Side Chains at the Interface of a Minibinder and the Urease Accessory Protein UreE

A phenylalanine on a strand gives this site its most distinctive feature: a flat, greasy aromatic face, set among polar loops and charged side chains. The target is UreE from Prochlorococcus marinus, a member of a protein family that helps deliver nickel to urease. The sequence used may be one domain of it.

Target sequence: MRMNKQIVVTDWIKEKPRLGSFLKLTLTSDERKILRGKRLTDCDQEIILQLPRNGKLNDGDILSTNESNFYVEIIAKTEDLIEISSNSKNELIKTAYHLGNRHVEVEIEEDILLTKSDYVIENMLKNFKVDIVNTQKKFSPEKGAHSHD

The binder is a 93-residue helical minibinder.

Starting binder sequence: GKTQLDKLIEIFNKRNNAIAEAISKVDPSVVDAAMAIFNKFYDRQVKIVEKVEAREERGEGISEELLKEIKQLMKEEDEFLELLRELGRLAQQ

Predicted starting complex, target first:
């Protein structure tokens, strides 16, 4: 079998090209941390990620390839999340602080926090003055202090 | 608001995605040739888009000559796509 014309994903581009073939790649938040290796696009096209290690994949990213007419569009996969809310922004801030202190990945939005569904975290949150709801949403967690390395 | 240029680009991109999907389903032995042919169609699309854009910047619509170029390209793309889909069906057998 000849595999020598593989689509190799090499870099981010700042503006979506007007014209081309745009391969969609739907990835979980954990999968978006991995910048090298084989992936299967949403249409079952095999691609090879060879991105620089100093980047990360975000929802909506457009990536260039070794084939001038092929691009990859990153789509954040819907994941099982806990949505955390409160009538008090102070209670949300305290909750975010405690989750951060435990190294739990959190997405911070204006009126809610999101984190991955986890039974241990759900039980811990019962001790806080917040409401929790299980939901399915795209997850874009805040960058932690260790990411500055 | 979408312009004629915007609509043409959307049409080309939809066709490009269909061709890419069809290529993903053919036997690996023909992928290199199929990709080369696809790239030539892409180059022709780029040139047509540039011509349409230049005319729109002058306040002009798609000329009869340019329309003939577009129709010929799309006919050739349709024939290519039909061949790819037949090859893909044979590869699934």
């Amino acid at each position: 079998m000849r595999m020598n014309k593989q689509i190799v994903v090499t870099d981010w581009i700042k503006e979506k090209p007007r014209l081309g073939s745009f391969l969609k790649l739907t990835l979980t938040s954990d999968e978006r941390k991995i910048l090298r290796g084989k992936r299967l696009t949403d249409c079952d096209q095999e691609i090879i990620l060879q991105l620089p290690r100093n980047g990360k994949l975000n929802d909506g990213d457009i990536l260039s390839t070794n084939e001038s007419n092929f691009y990859v569009e990153i789509i954040a996969k819907t994941e099982d999340l806990i949505e955390i809310s409160s009538n008090s922004k102070n209670e949300l801030i305290k909750t975010a602080y405690h989750l951060g202190n435990r190294h739990v990945e959190v997405e911070i939005e204006e009126d809610i926090l999101l984190t991955k569904s986890d039974y241990v975290i759900e039980n811990m949150l019962k001790n806080f003055k917040v409401d929790i709801v299980n939901t399915q949403k795209k997850f874009s967690p805040e960058k932690g202090a260790h990411s500055h390395d | 608001g979408k312009t004629q240029l915007d609509k043409l680009i959307e049409i080309f991109n939809k066709r490009n995605n269909a061709i890419a999907e069809a290529i993903s389903k053919v036997d690996p032995s023909v992928v290199d040739a199929a990709m080369a042919i696809f790239n030539k169609f892409y180059d022709r699309q780029v040139k047509i888009v540039e011509k349409v854009e230049a005319r729109e910047e002058r306040g002009e619509g798609i000329s009869e000559e340019l329309l003939k170029e577009i129709k010929q390209l799309m006919k050739e793309e349709d024939e290519f796509l039909e061949l790819l889909r037949e090859l893909g069906r044979l590869a699934q057998q």

The phenylalanine is target Phe70. Nearby lie target Glu67 and Asn69, the loop from Arg18 to Gly20, the strand residues Ser21 and Phe22, and a basic stretch around Lys5. In the starting design, binder helix 1 runs along the Arg18 to Phe22 segment, where Asn13, Asn16 and Asn17 hydrogen-bond to the target's backbone. Binder helix 2 covers Phe70 with Met35 and Phe38, and its Glu53 pairs with target Arg18. Both the structures and the binding outcomes below are computed from modeled complexes; nothing here is measured.

Each round applies one or more substitutions to the working design, the best version so far, and compares the result with it.

Round 1. The substitution is threonine in place of Val46, on binder helix 2, where the valine rests against target Leu19. It is computed to be neutral, so the working design keeps Val46. Thr46 makes only marginal contact with Leu19. The two side chains are similar in size, which may be why so little changes.

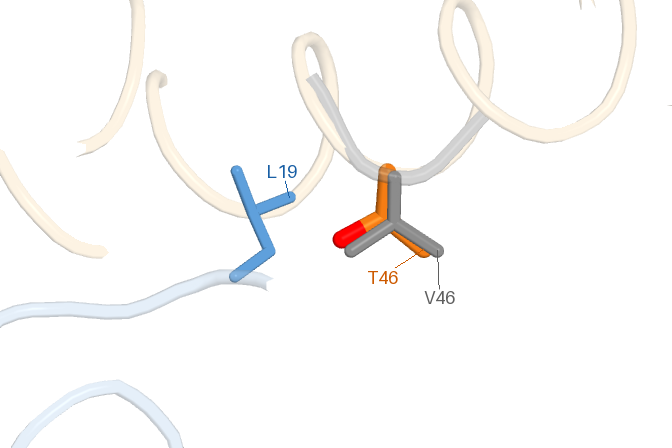
Threonine in place of binder Val46, near target Leu19; the old side chain is gray, the new one orange and the target blue. In every panel, a dashed line is a polar contact in that particular model; only those that persist from model to model count as bonds in the text.

Round 2. Three substitutions come together: leucine in place of Ile9, aspartate in place of Asn16 and arginine in place of Glu53. Ile9 touches target Arg18, Asn16 hydrogen-bonds to the backbone of Gly20 and touches Ser21, and Glu53 forms a salt bridge with Arg18. The set is predicted to destabilize the complex strongly, and the working design stands. The model finds no reliable placement, so no new contacts can be read. One likely contributor is Arg53, whose positive charge would repel Arg18.

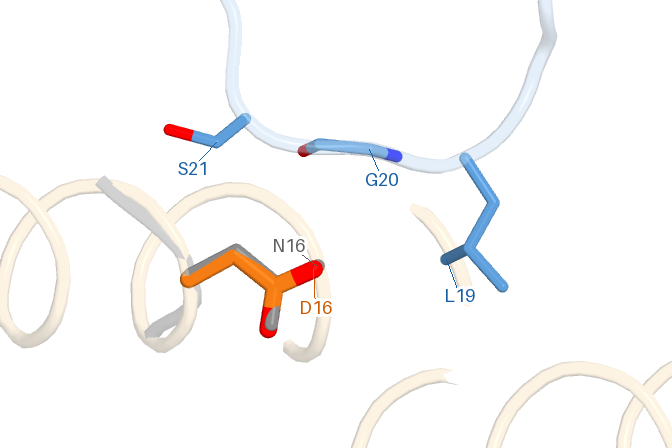
Aspartate in place of binder Asn16, laid onto the earlier design's pose, with target Leu19, Gly20 and Ser21.

Round 3. Here isoleucine stands in place of Glu53 alone, the residue whose negative charge pairs with target Arg18. This is predicted to weaken binding, and Glu53 stays. Ile53 has no lasting contact with the target. Binder Asp32 gains contacts with target Asn4 and Lys5, but they do not make up the difference. The probable reason is the lost charge pairing, since isoleucine offers Arg18 no opposite charge.

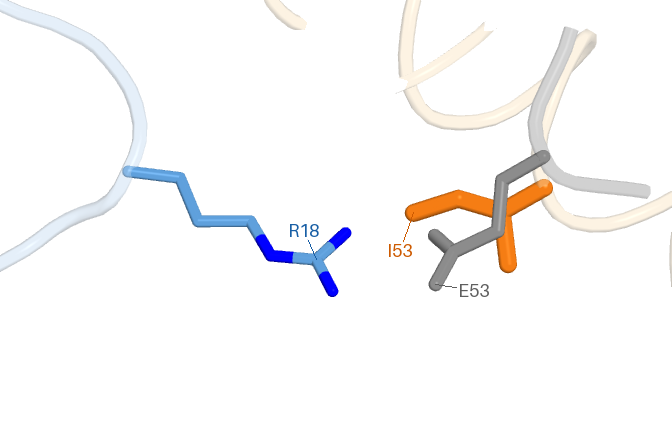
Isoleucine in place of binder Glu53, with target Arg18.

Round 4. Tyrosine takes the place of Phe38, a helix 2 residue that touches target Ser21 and Phe70. Alone, this substitution is predicted to strengthen binding, and Tyr38 joins the working design. The new side chain still lies against Phe70, now also touches Asn69, and hydrogen-bonds to the backbone of Ser21 and Asn69. Tyrosine probably suits this spot because it keeps an aromatic ring while adding a polar hydroxyl.

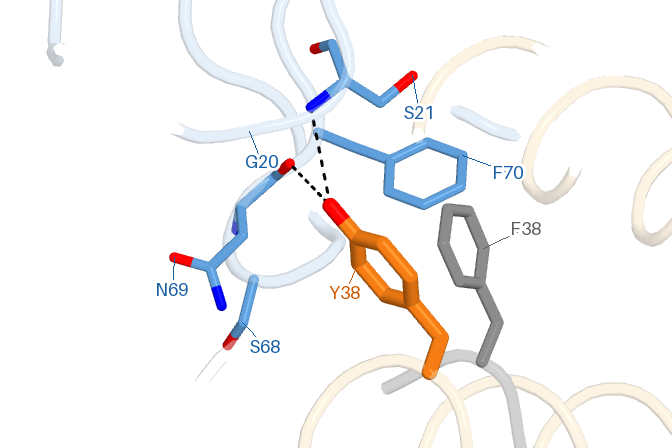
Tyrosine in place of binder Phe38, among target Gly20, Ser21, Ser68, Asn69 and Phe70.

Round 5. The substitutions are aspartate in place of Ala20, serine in place of Tyr38 and tyrosine in place of Asn39. Ala20 touches target Phe70, Tyr38 makes the contacts just described, and Asn39 hydrogen-bonds to target Asn69. Together they are computed to be highly unfavorable; none is kept. Asp20 gains a hydrogen bond to Ser21, and Tyr39 reaches Glu67, Asn69 and Phe70, yet Ser38 hardly meets Asn69. Serine is probably too small to replace the tyrosine, though the set does not isolate its effect.

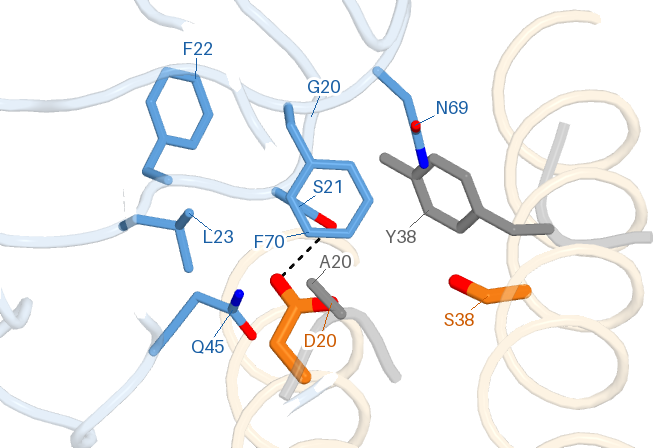
Aspartate in place of binder Ala20 and serine in place of Tyr38, near target Ser21, Gln45, Asn69 and Phe70.

Round 6. Tyrosine replaces Ser24, glutamate replaces Pro28 and valine replaces Tyr42. Ser24 touches target Gln45, and Pro28 touches Asn4. Tyr42 hydrogen-bonds to the backbone of Leu19 and touches Leu19, Gly20 and Asn69. The combination is predicted to stabilize the complex, and all three substitutions enter the working design. Tyr24 now spans Lys5, Ile7, Gln45 and Phe70 and hydrogen-bonds to Glu67. Glu28 sits loosely near the basic stretch, and Val42 keeps only Asn69. The broad reach of Tyr24 may outweigh what Tyr42 gives up, but the three effects cannot be separated.

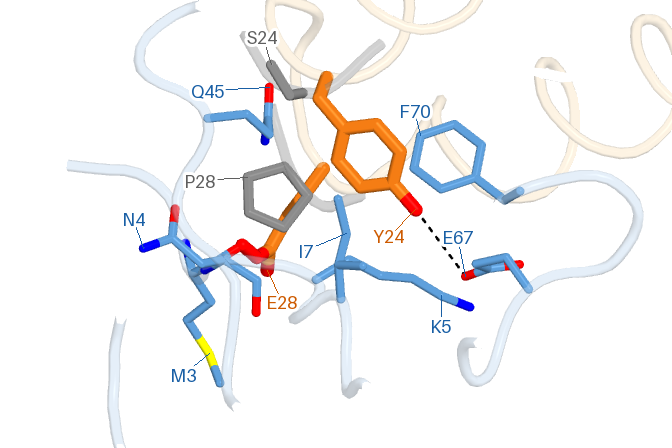
Tyrosine in place of binder Ser24 and glutamate in place of Pro28, with target Asn4, Lys5, Ile7, Gln45, Glu67 and Phe70.

Round 7. Alanine replaces Asn16, proline replaces Tyr24 and alanine replaces Val26. Asn16 hydrogen-bonds to the backbone of target Gly20, Tyr24 makes its wide set of contacts, and Val26 has no lasting contact. The trio is predicted to weaken binding greatly, and the working design is unchanged. Ala16 retains only a bond from its own backbone to Ser21, Pro24 touches just Gln45, and Ala26 touches nothing. A plausible cause is the loss of polar and aromatic groups at positions 16 and 24 together.

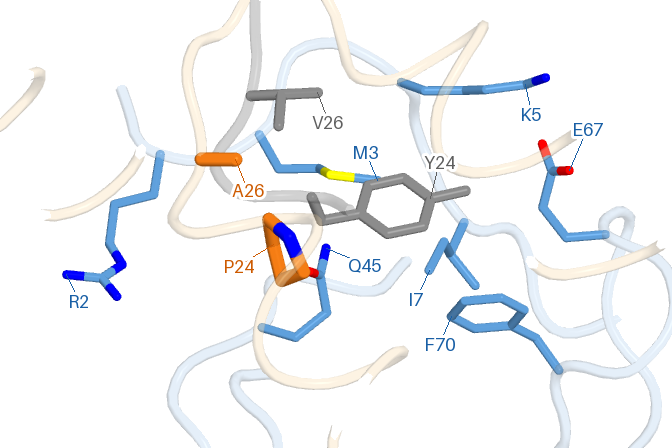
Proline in place of binder Tyr24 and alanine in place of Val26, near target Lys5, Ile7, Gln45, Glu67 and Phe70.

Round 8. Serine is placed at Asn13, proline at Glu21 and phenylalanine at Glu53. Asn13 hydrogen-bonds to the backbone of target Arg18 and Gly20 and touches Phe22, Glu21 touches Cys43, and Glu53 pairs with Arg18. As a group they are computed to be severely unfavorable, so all three original residues remain. The modeled placement is too uncertain to reveal new contacts. Proline tends to disrupt helices, which may contribute here, but no single substitution can be blamed.

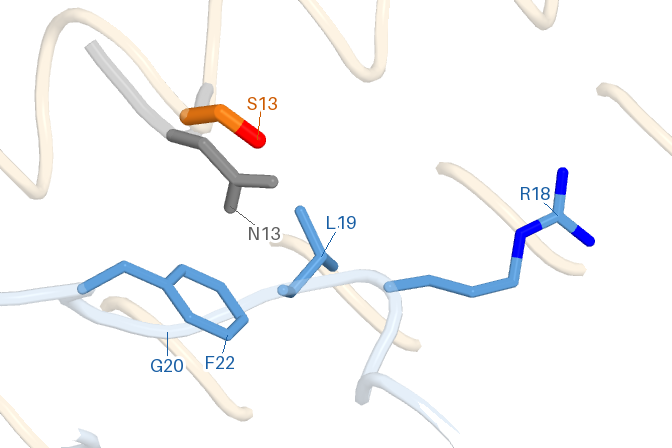
Serine in place of binder Asn13, with target Arg18, Leu19, Gly20 and Phe22.

Round 9. Histidine replaces Asn16, alanine replaces Tyr24 and phenylalanine replaces Lys25. The first two residues hold the contacts already described, while Lys25 has none that last. A large destabilization of the complex is predicted, and the working design carries on as before. His16 still bonds to the backbone of Gly20 and also touches Leu19, and Phe25 finds Met1. Ala24, however, touches only Met3, and binder Asn17 loses its hydrogen bonds to Ser21 and Phe22. Alanine is probably too small to cover what the tyrosine ring covers.

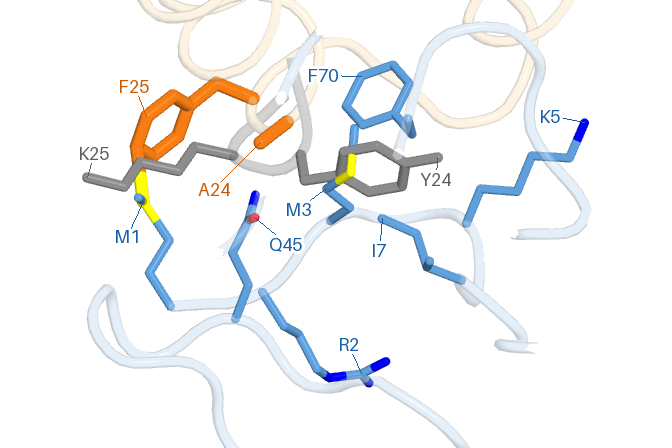
Alanine in place of binder Tyr24 and phenylalanine in place of Lys25, near target Met1, Met3, Lys5, Ile7, Gln45 and Phe70.

Round 10. Histidine goes in at Ile9, tryptophan at Val31 and leucine at Val42. Ile9 touches target Arg18, Val31 touches Lys5, and Val42 touches Asn69. The outcome is a predicted weakening of binding, and none is adopted. All three new side chains keep their old contacts and add others: His9 and Leu42 reach Leu19, and Trp31 reaches Ile7. Elsewhere, Asn16 loses its bond to the backbone of Gly20. The contacts do not clearly explain the result.

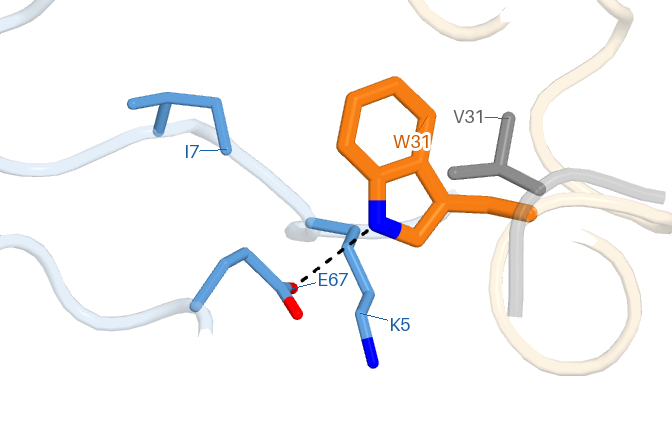
Tryptophan in place of binder Val31, with target Lys5, Ile7 and Glu67.

Round 11. Threonine in place of Val46 is tried again, now in the updated working design, where the valine still touches target Leu19. Once more it is computed to make no real difference, and Val46 is retained. Thr46 again makes only slight contact with Leu19. This edge of the interface appears tolerant of a small change in polarity.

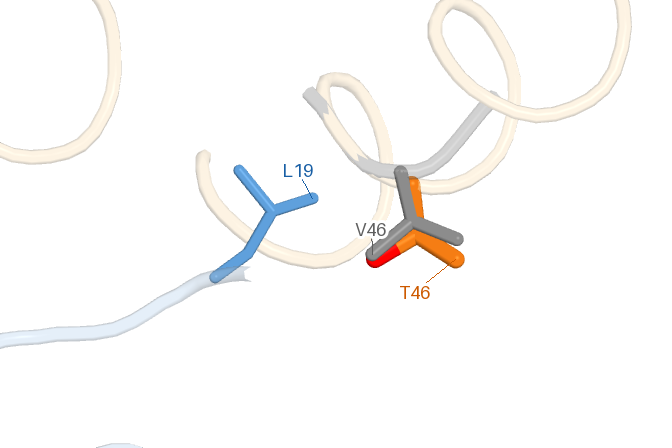
Threonine in place of binder Val46 in the updated design, with target Leu19.

Round 12. Alanine replaces Ile9, lysine replaces Glu28 and methionine replaces Tyr38. Ile9 touches target Arg18, Glu28 lies loosely by the basic stretch, and Tyr38 hydrogen-bonds to the backbone of Ser21 and Asn69. Together they are computed to be unfavorable and are set aside. Ala9 still touches Arg18, Lys28 has no lasting contact, and Met38 touches Phe70 but loses both hydrogen bonds. Methionine's lack of a hydroxyl is a likely part of the cause, though the other two changes may also matter.

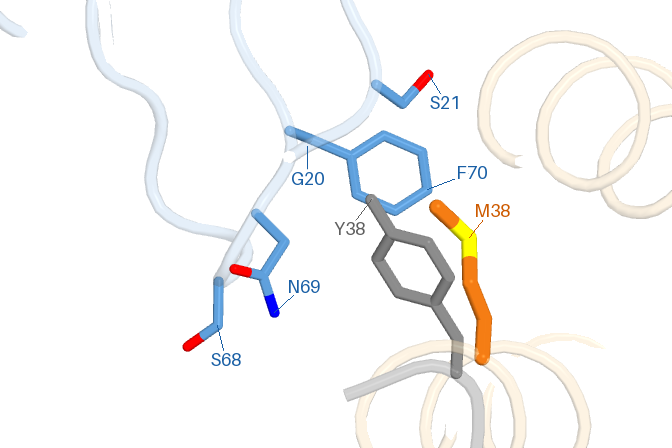
Methionine in place of binder Tyr38, among target Gly20, Ser21, Ser68, Asn69 and Phe70.

Round 13. The substitutions are phenylalanine in place of Tyr24, aspartate in place of Glu28 and alanine in place of Val42. Before the change, Tyr24 combines ring contacts with a hydrogen bond to target Glu67, Glu28 is marginal, and Val42 touches Asn69. The group is predicted to weaken binding, so the working design does not change. Phe24 keeps Ile7, Gln45 and Phe70 but loses Lys5 and the bond to Glu67. Asp28 remains marginal, and Ala42 hardly reaches Asn69. The missing hydroxyl at position 24 may account for part of the loss.

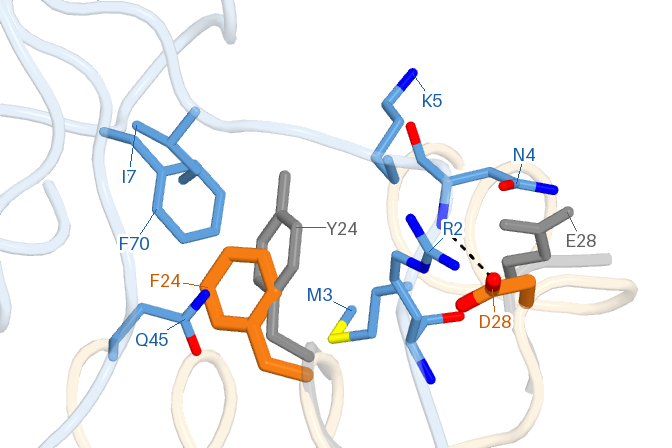
Phenylalanine in place of binder Tyr24 and aspartate in place of Glu28, near target Asn4, Lys5, Ile7, Gln45 and Phe70.

Round 14. Glutamate replaces Ala20, threonine replaces Val26 and leucine replaces Val31. Ala20 touches target Phe70, Val26 has no lasting contact, and Val31 touches Lys5. These are predicted to destabilize the complex by a wide margin, and none is taken up. The whole binder shifts: Glu20 only grazes Gly20, Ser21 and Phe22, Leu31 moves to Asp44, and Asn13 and Asn16 lose their bonds to the backbone of Gly20. A larger, charged side chain probably fits poorly where alanine rests against Phe70.

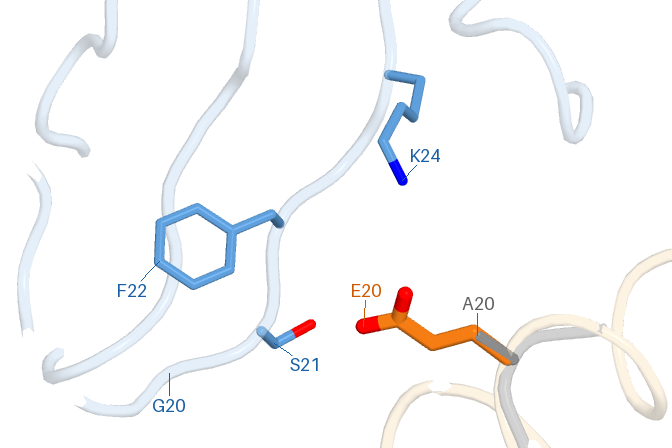
Glutamate in place of binder Ala20, with the old binder laid onto the new pose, near target Gly20, Ser21, Phe22 and Lys24.

Round 15. Tyrosine replaces Asn17, phenylalanine replaces Asn39 and valine replaces Gln45. Asn17 hydrogen-bonds to target Ser21 and to the backbone of Phe22, Asn39 bonds to Asn69, and Gln45 touches Leu19. Binding is predicted to weaken sharply, and the working design keeps its own residues. The pose shifts again. Tyr17 turns to Lys24, Phe39 covers Ile7, Glu67 and Phe70, and Val45 stays on Leu19, while Ala20 loses Phe70. Exchanging two asparagines for bulky aromatics probably costs more in hydrogen bonds than it returns in contact.

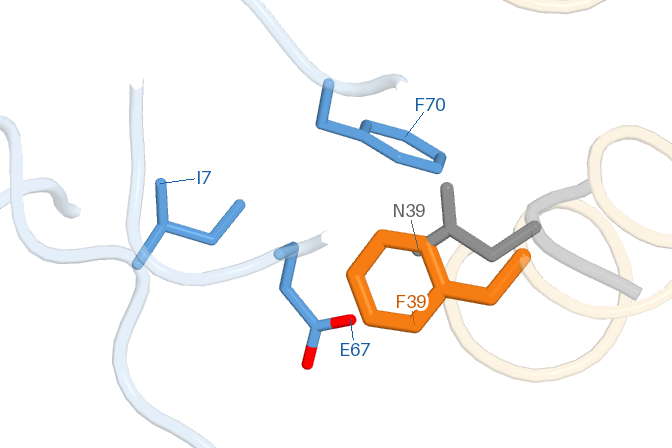
Phenylalanine in place of binder Asn39, with the old binder laid onto the new pose, near target Ile7, Glu67 and Phe70.

Round 16. Isoleucine replaces Lys25, histidine replaces Asp27 and leucine replaces Gln45. Lys25 has no lasting contact, Asp27 is marginal to target Arg2, and Gln45 touches Leu19. This set is computed to be unfavorable and is not kept. Ile25 is marginal to Arg2, His27 touches nothing lasting, and Leu45 stays on Leu19. Phe12 and Val46 lose Leu19, and Asn16 loses its bond to the backbone of Gly20. Which substitution is responsible remains unclear.

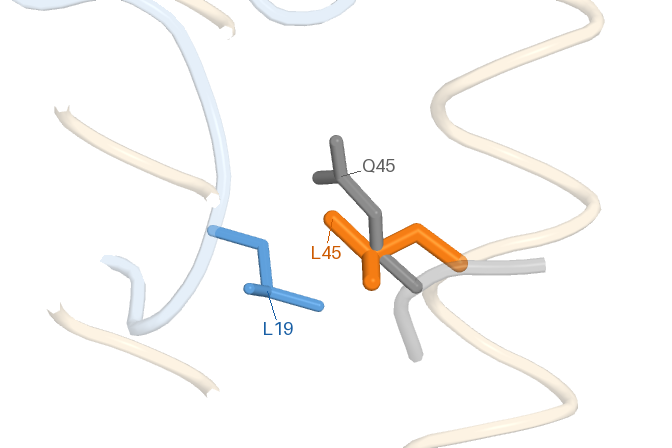
Leucine in place of binder Gln45, with target Leu19.

Round 17. Glycine replaces Ala20, lysine replaces Met35 and glutamine replaces Lys71. Ala20 touches target Phe70, Met35 touches Glu67, and Lys71, on helix 3, has no lasting contact. The trio is predicted to strengthen binding, and all three join the working design. Lys35 forms a salt bridge with Glu67 and hydrogen-bonds to the backbone of Asn4. Gly20 is only marginal to Ser21 and Phe70, and Gln71 touches nothing. Lysine's positive charge opposite Glu67 is the likeliest benefit, but the set does not prove it.

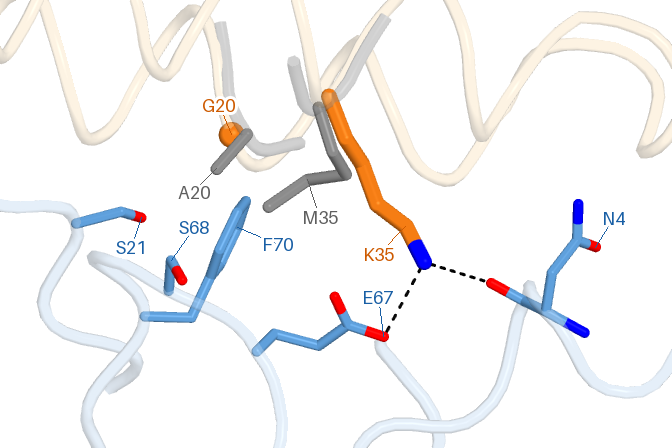
Lysine in place of binder Met35 and glycine in place of Ala20, near target Asn4, Ser21, Glu67, Ser68 and Phe70.

The working design after round 17 is the overall best. It carries Gly20, Tyr24, Glu28, Lys35, Tyr38, Val42 and Gln71, and is predicted to bind far more strongly than the starting design.

Final binder sequence: GKTQLDKLIEIFNKRNNAIGEAIYKVDESVVDAAKAIYNKFVDRQVKIVEKVEAREERGEGISEELLKEIQQLMKEEDEFLELLRELGRLAQQ

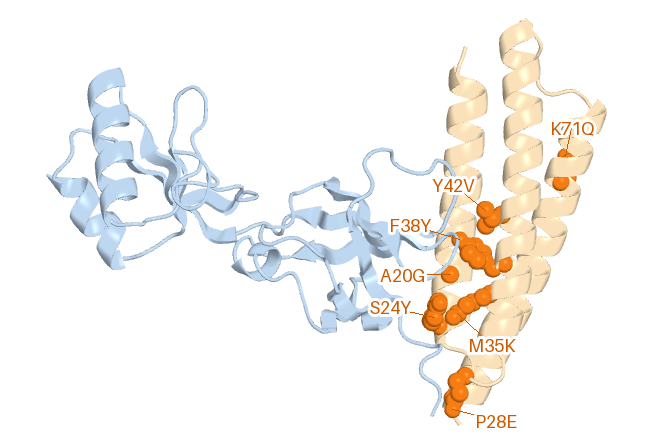
The whole final complex, with the target pale blue, the binder pale orange and the side chains that differ from the start shown as orange spheres.

What this target wants from a binder, as far as the predictions favor anything, is aromatic rings with a polar edge around Phe70. Position 38 is the clearest case: tyrosine improves on phenylalanine by itself, and the sets that bring in serine or methionine do worse. Position 24 also seems to favor tyrosine, since sets with proline, alanine or phenylalanine there all lose ground, though never in isolation.

Charge should match charge. Position 53 favors glutamate opposite Arg18; isoleucine alone is worse, and sets with arginine or phenylalanine fare very badly. Position 35 probably favors lysine opposite Glu67.

Along the Arg18 to Phe22 segment, the predictions favor keeping asparagine at positions 13, 16 and 17, and also at 39 facing Asn69. Every set that replaces one of them scores much worse, always with other changes present. The Asn16 side chain touches Gly20 in the final model without its earlier hydrogen bond, so that bond may not be essential.

Position 20 seems to need a small, uncharged residue: sets with aspartate or glutamate fail badly, while glycine appears in a favorable one. Position 46 accepts valine or threonine equally. At positions 9, 42 and 45, the sets tried give no clear rule, and extra contact there does not ensure a better prediction. The main things to avoid are losing the charge opposite Arg18, placing acidic groups at position 20 and trading backbone-bonding asparagines for bulk.